# Fitting a nanobody to a loop and helix on a YlxR family protein

How do you grip a surface where greasy side chains sit right beside acidic ones? That is the problem at this site on a YlxR family protein from Chloroflexota. A target loop presents P89, L93 and L96 among the carboxylates of E91 and E92, and the adjoining helix offers E100, N103, L104 and A107. A binder has to cover the hydrocarbon without stranding polar groups away from water.

Target sequence: MAPKHVPMRTCVGCRQVKPKQAMMRIVRTVEGNVEIDPTGKKSGRGAYLCLKRGCWEKALRKKSLNYALKTELKPSEEELLRRFAETLPEEELTGLTWQEKANLLAALGTRSGED

Starting nanobody: EVQLQASGGGLVQAGGSLRLSCAASGRNFIVRTTAWFRQAPGKEREFVTAIRMLSGSTSYTDSVKGRFTISRDNAKNTVYLEMNSLKPEDTAVYYCATALLTDESLIYRPENYDYWGQGTQVTVSS

Backbone model:
Amino acid sequence: MAPKHVPMRTCVGCRQVKPKQAMMRIVRTVEGNVEIDPTGKKSGRGAYLCLKRGCWEKALRKKSLNYALKTELKPSEEELLRRFAETLPEEELTGLTWQEKANLLAALGTRSGED
Amino acid sequence: EVQLQASGGGLVQAGGSLRLSCAASGRNFIVRTTAWFRQAPGKEREFVTAIRMLSGSTSYTDSVKGRFTISRDNAKNTVYLEMNSLKPEDTAVYYCATALLTDESLIYRPENYDYWGQGTQVTVSS
């Protein structure tokens, strides 16, 4: 039996290497839009951020996502990412399932007047 | 910073019902586990039930299963404990507490919770 493999990725905020399941994927889709991808399965170029506020704030401040995704974030995409960062605590969330990541994103969308 | 306000306690006859509420302040409440603990006179705080706010997944101590139901309303940052078929041994001060999401093995111990409400007294007479 082959050894178990745990895919590792670098957080574009803190630059630490972690299992990709421990982070949130941000994707530039084939249509060119930048989205938050809780399942990790959407087609496109991906980047990863720890589920803690400081990593997202640093990545946005330093334009690390622009570099990693090879694109300019549209103002609406940047705003979505900033709003999502505000839902995260300073301490890192660990052990979230993909469904819990999706629920966290969906809670952001329950503010009035959204999709 | 999270502040918790527990309410709904009182005096009730055995077989009766009560509903406790735990209202929270703070925007990061959805990423937490919220639990009820209780403390009878002369005893240590013991775990009663918990809910993961993100998923709605619940856990109960064996002595309350089928009688107590925990629920949440994320729009109001509030957790409820419906207590039915109350027994004299349910008499205690009930506390709500919250912690960041942790694995299930950590939800039972009071020291893993970083914010606590004031207690609300539940008294069940025979």

All structures and binding outcomes here are computed predictions, not measurements. Numbering runs sequentially along each chain, without an antibody scheme.

At the start, the binder's V31 (CDR1) rests against target P89, L93 and L104. In CDR2, R52 forms a salt bridge with target E100, while L54 and S55 lie along the helix. In CDR3, L100 meets target P89 and E91. Each mutant is built on and compared with the baseline, meaning the best design so far.

## A99I

Judged against the baseline, A99I confers improved predicted binding. Neither residue at this CDR3 position touches the target consistently, and the binder's L54 loses contact with target L96, so the contacts don't explain the gain. The larger side chain may help support CDR3. A99I is carried forward.

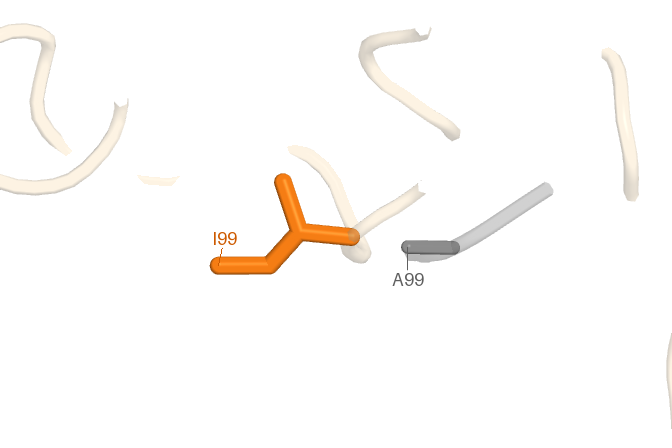
A99I, with no target residue near enough to draw; close-ups show old side chains in gray, new ones in orange and target residues in blue. Dashes in these pictures mark polar contacts in a single prediction; the description keeps to bonds found in a majority of the models.

## V31A + R52K + D103Y

It seems that V31A + R52K + D103Y is unfavorable to predicted binding, and the mutant has no reliable docking position. In the baseline, V31 covers hydrophobic residues, D103 in CDR3 only grazes target T94 and G95, and R52 engages both target E100 and the backbone of G95. Lysine may struggle to span those partners as arginine does, but the replacements aren't tested separately here. The baseline stays.

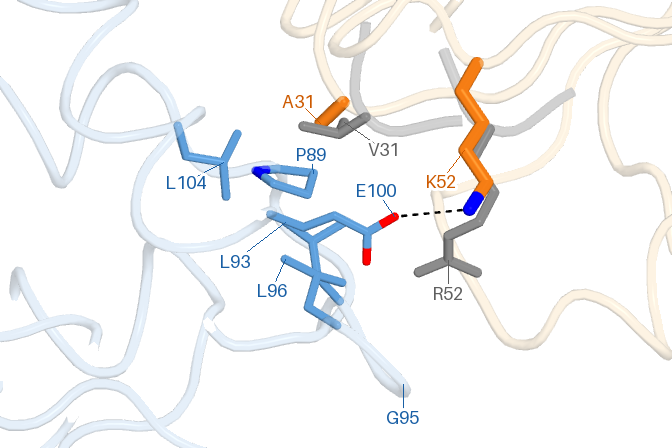
V31A and R52K near target P89, L93, G95, L96, E100 and L104.

## L101S

L101S is predicted to make the nanobody bind much worse. L101 in CDR3 makes a main-chain hydrogen bond with target T94 and lays its side chain against target L96. With serine, no dependable pose emerges. Serine has the same backbone groups, so the likely problem is losing the hydrophobic contact that holds them in place. Leucine stays.

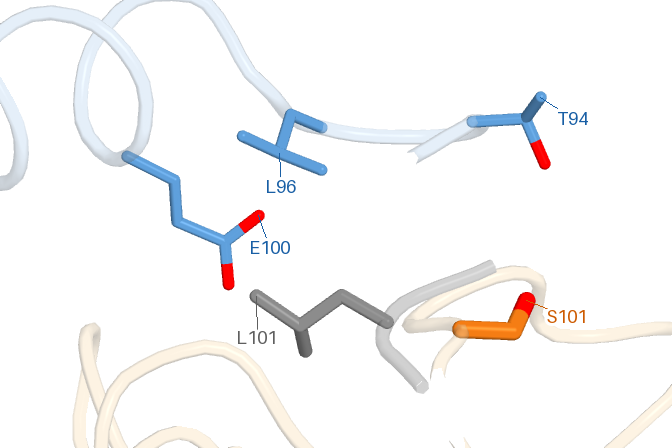
L101S overlaid on the earlier pose, with target T94, L96 and E100.

## L100K

Against the baseline, L100K confers greatly diminished predicted binding, leaving the docking uncertain. A lysine near target E91 might sound attractive, but L100 also sits against target P89 and L93. I would infer that a flexible, charged chain covers this largely nonpolar patch poorly. The replacement is dropped.

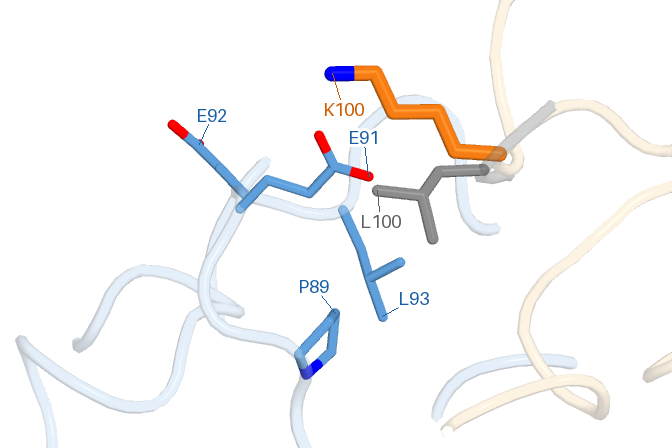
L100K beside target P89, E91, E92 and L93.

## L54A

L54A appears favorable to modelled binding. Alanine gives up leucine's packing against target N103 and L104 but keeps the contact with target E100 and the backbone hydrogen bond to N103. Meanwhile, the binder's I30 reaches target L104, and its R27 is no longer close to the similarly charged target R53. Less bulk in CDR2 probably lets the nanobody settle more comfortably against the helix. L54A joins the baseline.

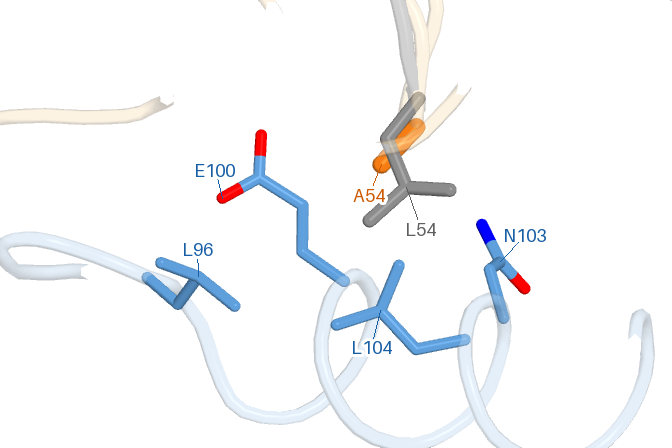
L54A with target L96, E100, N103 and L104.

## S55K

S55K makes the nanobody a far poorer binder in the prediction. S55 nestles against target E100 and hydrogen-bonds to it, whereas the lysine mutant finds no convincing pose. The charges are complementary, but lysine may be too long for this spot, particularly with the binder's R52 already serving that glutamate. Serine is retained.

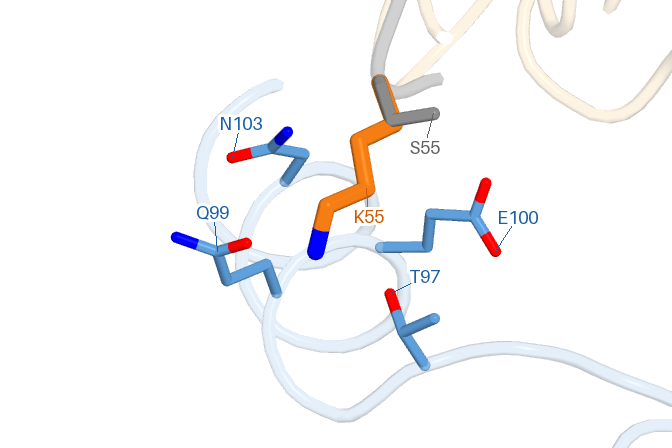
S55K superimposed on the earlier pose, with target T97, Q99, E100 and N103.

## R27K + L100W + L101I

Relative to the baseline, R27K + L100W + L101I sharply reduces predicted binding, and the pose moves. W100 keeps leucine's neighbors and adds a hydrogen bond to target E91. However, I101 loses the main-chain bond to target T94, although it still touches target L96. In CDR1, K27 lacks arginine's salt bridge to target D115, and N28 loses its bond to the target T87 backbone.

The new hydrogen bond evidently doesn't make up for all this, though no single replacement can be blamed. None is kept.

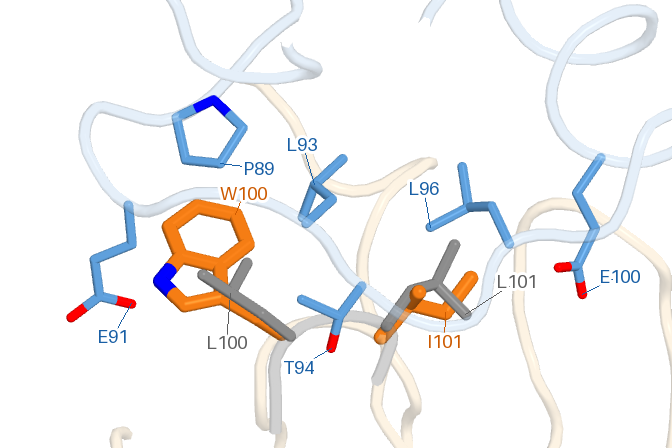
L100W and L101I with target P89, E91, L93, T94, L96 and E100.

## R27L

R27L looks unfavorable to computed binding. Leucine cannot form the salt bridge to target D115, and the binder's N28 again loses its bond to the target T87 backbone. Both losses also occur in the mutant carrying K27, which suggests that arginine specifically helps position this part of CDR1. R27 stays.

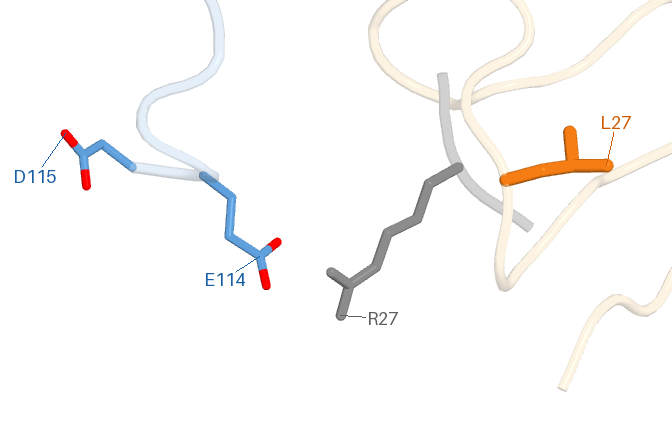
R27L near target E114 and D115.

## V31L + L101A + D103R

With V31L + L101A + D103R, the nanobody is expected to bind far worse, and no trustworthy pose remains. L31 adds bulk where valine meets target L93 and L104, A101 shortens the side chain resting on target L96, and R103 reverses a charge at the interface edge. The loss at 101 is a plausible cause given the serine result, but the others may contribute. The baseline is unchanged.

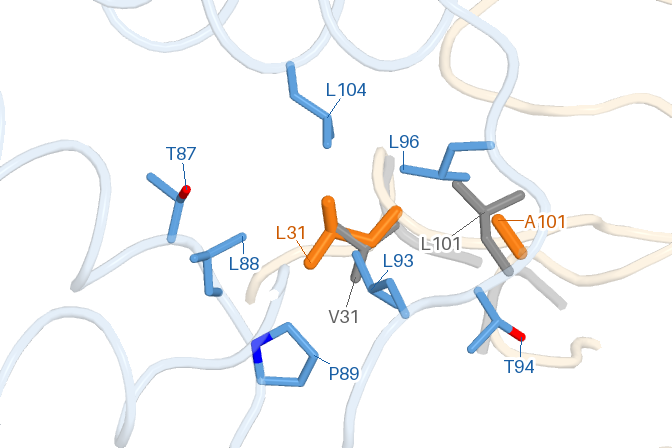
V31L and L101A among target T87, L88, P89, L93, T94, L96 and L104.

## V31A

Compared with the baseline, V31A improves predicted binding. Alanine still touches target L93 but no longer reaches L104, which the binder's I30 has covered since L54A. A smaller residue may ease crowding here. The result also suggests that V31A wasn't the trouble in V31A + R52K + D103Y, although the baseline has since changed. V31A is carried forward.

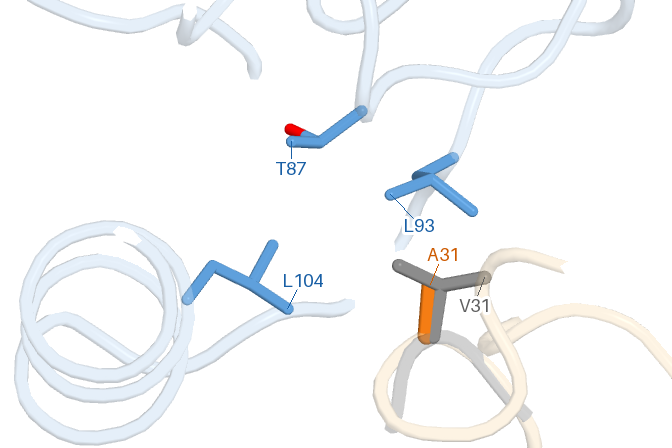
V31A beside target T87, L93 and L104.

## L101N

L101N comes out as strongly unfavorable to predicted binding, with no well-defined docking. Asparagine is roughly leucine's size, but it offers a polar amide to target L96. Size alone apparently cannot preserve that contact and the neighboring backbone bond to target T94. The mutant is set aside.

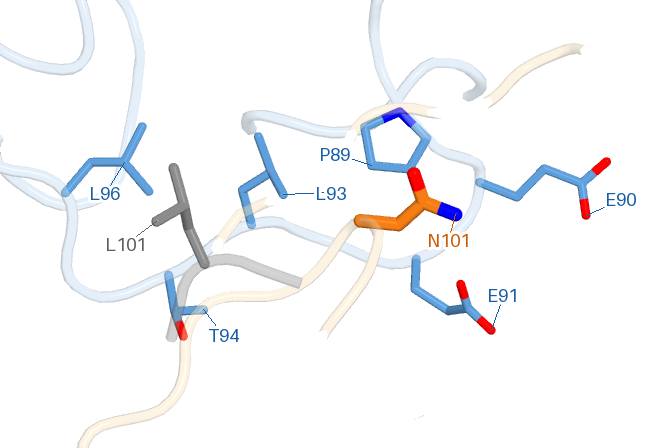
L101N placed on the earlier pose, with target P89, E90, E91, L93, T94 and L96.

## L100Y + L106Y + I107A

L100Y + L106Y + I107A leaves the nanobody's predicted binding about the same. Tyrosine covers target P89, E91 and L93 just as leucine does, so an aromatic ring seems to be tolerated. Further along CDR3, positions 106 and 107 have no lasting target contact before or after. The baseline stays.

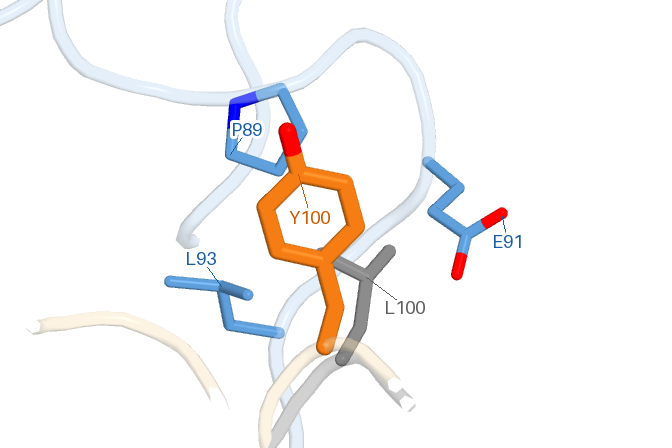
L100Y against target P89, E91 and L93.

## L101D

Judged against the baseline, L101D confers much weaker predicted binding, and its placement is unreliable. Aspartate removes the hydrophobic partner for target L96 and brings a negative charge to an acidic region. Since neutral serine and asparagine also fare badly, lost hydrophobicity is the likelier common cause. L101 remains.

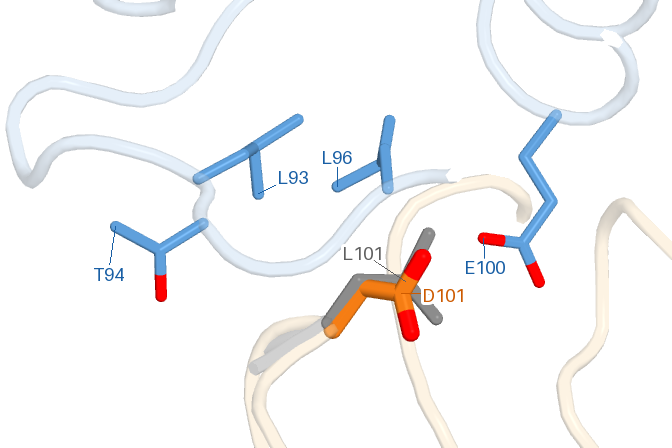
L101D overlaid on the earlier pose, with target L93, T94, L96 and E100.

## R52Q

R52Q appears highly unfavorable to modelled binding and yields no settled pose. Glutamine can donate hydrogen bonds, but it is shorter than arginine and uncharged. It probably cannot replace a guanidinium group that both pairs with target E100 and bonds to the target G95 backbone. Arginine is kept.

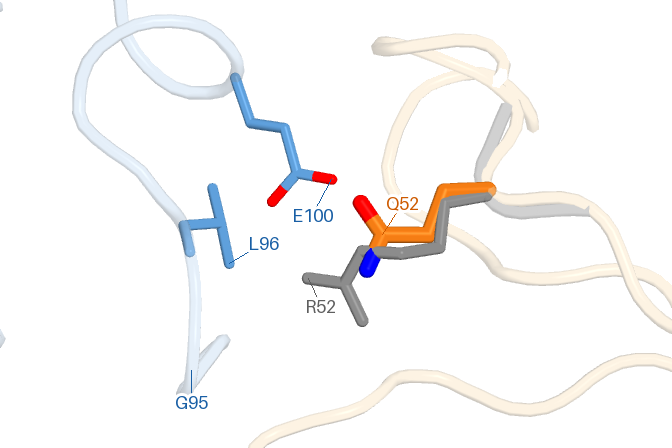
R52Q superimposed on the earlier pose, with target G95, L96 and E100.

## L106Y

L106Y makes essentially no difference to predicted binding. Neither side chain engages the target consistently, which fits the unchanged outcome and the earlier combination containing it. It isn't adopted.

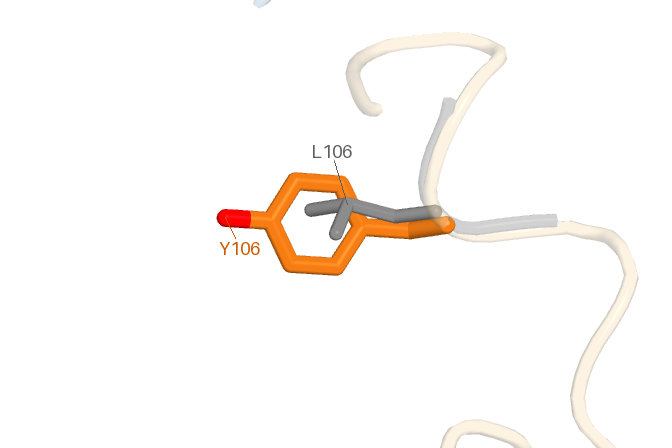
L106Y, with no target residue close enough to be shown.

## T33I + L100Y + S105A

Against the baseline, T33I + L100Y + S105A confers better predicted binding. Y100 keeps the contacts with target P89, E91 and L93, while positions 33 (CDR1) and 105 (CDR3) stay off the interface. The binder's A31 loses contact with target L93, and its D114 comes near the like-charged target E91, so the contacts offer no clear explanation.

Better internal support for the loops is possible, but no replacement here is tested alone. All three are carried forward.

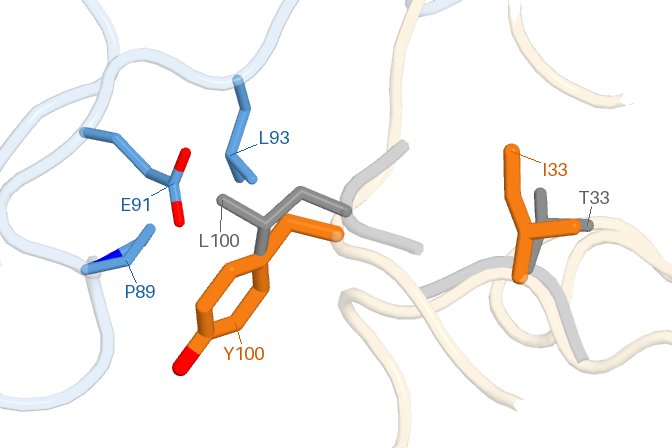
L100Y and T33I, with target P89, E91 and L93.

## A54E + L101I + D103H

It seems that A54E + L101I + D103H is very unfavorable to predicted binding, with no credible pose. E54 puts a larger, acidic side chain where alanine touches target E100, inviting repulsion. I101 moves the side-chain branch next to the backbone that bonds with target T94, and H103 alters only a glancing contact. The first two are reasonable suspects, but their effects can't be separated. The baseline holds.

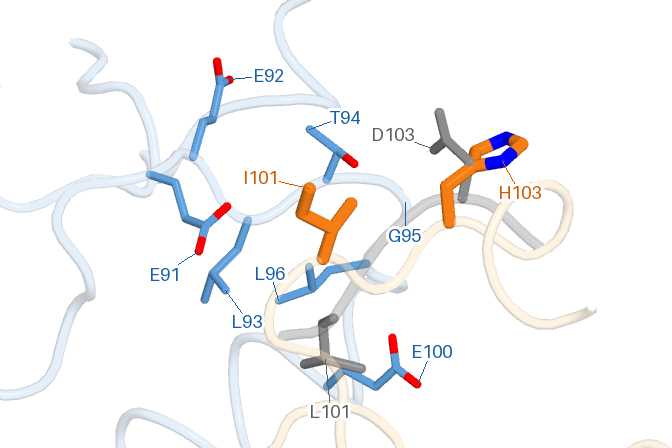
L101I and D103H placed on the earlier pose, with target E91, E92, L93, T94, G95, L96 and E100.

## The resulting design

The best design overall carries V31A + T33I + L54A + A99I + L100Y + S105A. It is predicted to bind far better than the starting nanobody, with a confidently modelled interface.

Final sequence: EVQLQASGGGLVQAGGSLRLSCAASGRNFIARITAWFRQAPGKEREFVTAIRMASGSTSYTDSVKGRFTISRDNAKNTVYLEMNSLKPEDTAVYYCATIYLTDEALIYRPENYDYWGQGTQVTVSS

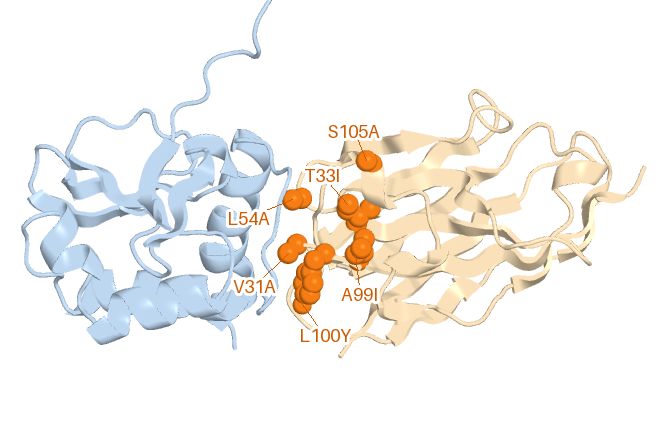
The whole final complex, with the target in pale blue, the binder in pale orange and side chains that differ from the start as orange spheres.

## What this target wants from a binder

Along the target loop, the predictions favor leucine at binder position 101, covering target L96 while its backbone pairs with target T94. The binder's T102 adds backbone and side-chain bonds to that same threonine. Position 100 suits leucine or tyrosine over target P89, E91 and L93.

At target E100, they favor arginine at binder position 52, which also reaches the target G95 backbone, and a compact serine at 55. Alanine is preferred to leucine at 54, where the backbone bonds to target N103.

In CDR1, alanine is preferred to valine at 31, with I30 covering target L104 and A107. N28 bonds to the target T87 backbone, and R27 is worth keeping even though its salt bridge isn't among the final contacts.

The predictions argue against polar or charged residues at 101, glutamine at 52, and lysine at 55 or 100, however inviting the nearby glutamates look. They favor keeping the backbone bonds and hydrophobic contacts together, with small side chains at 31 and 54.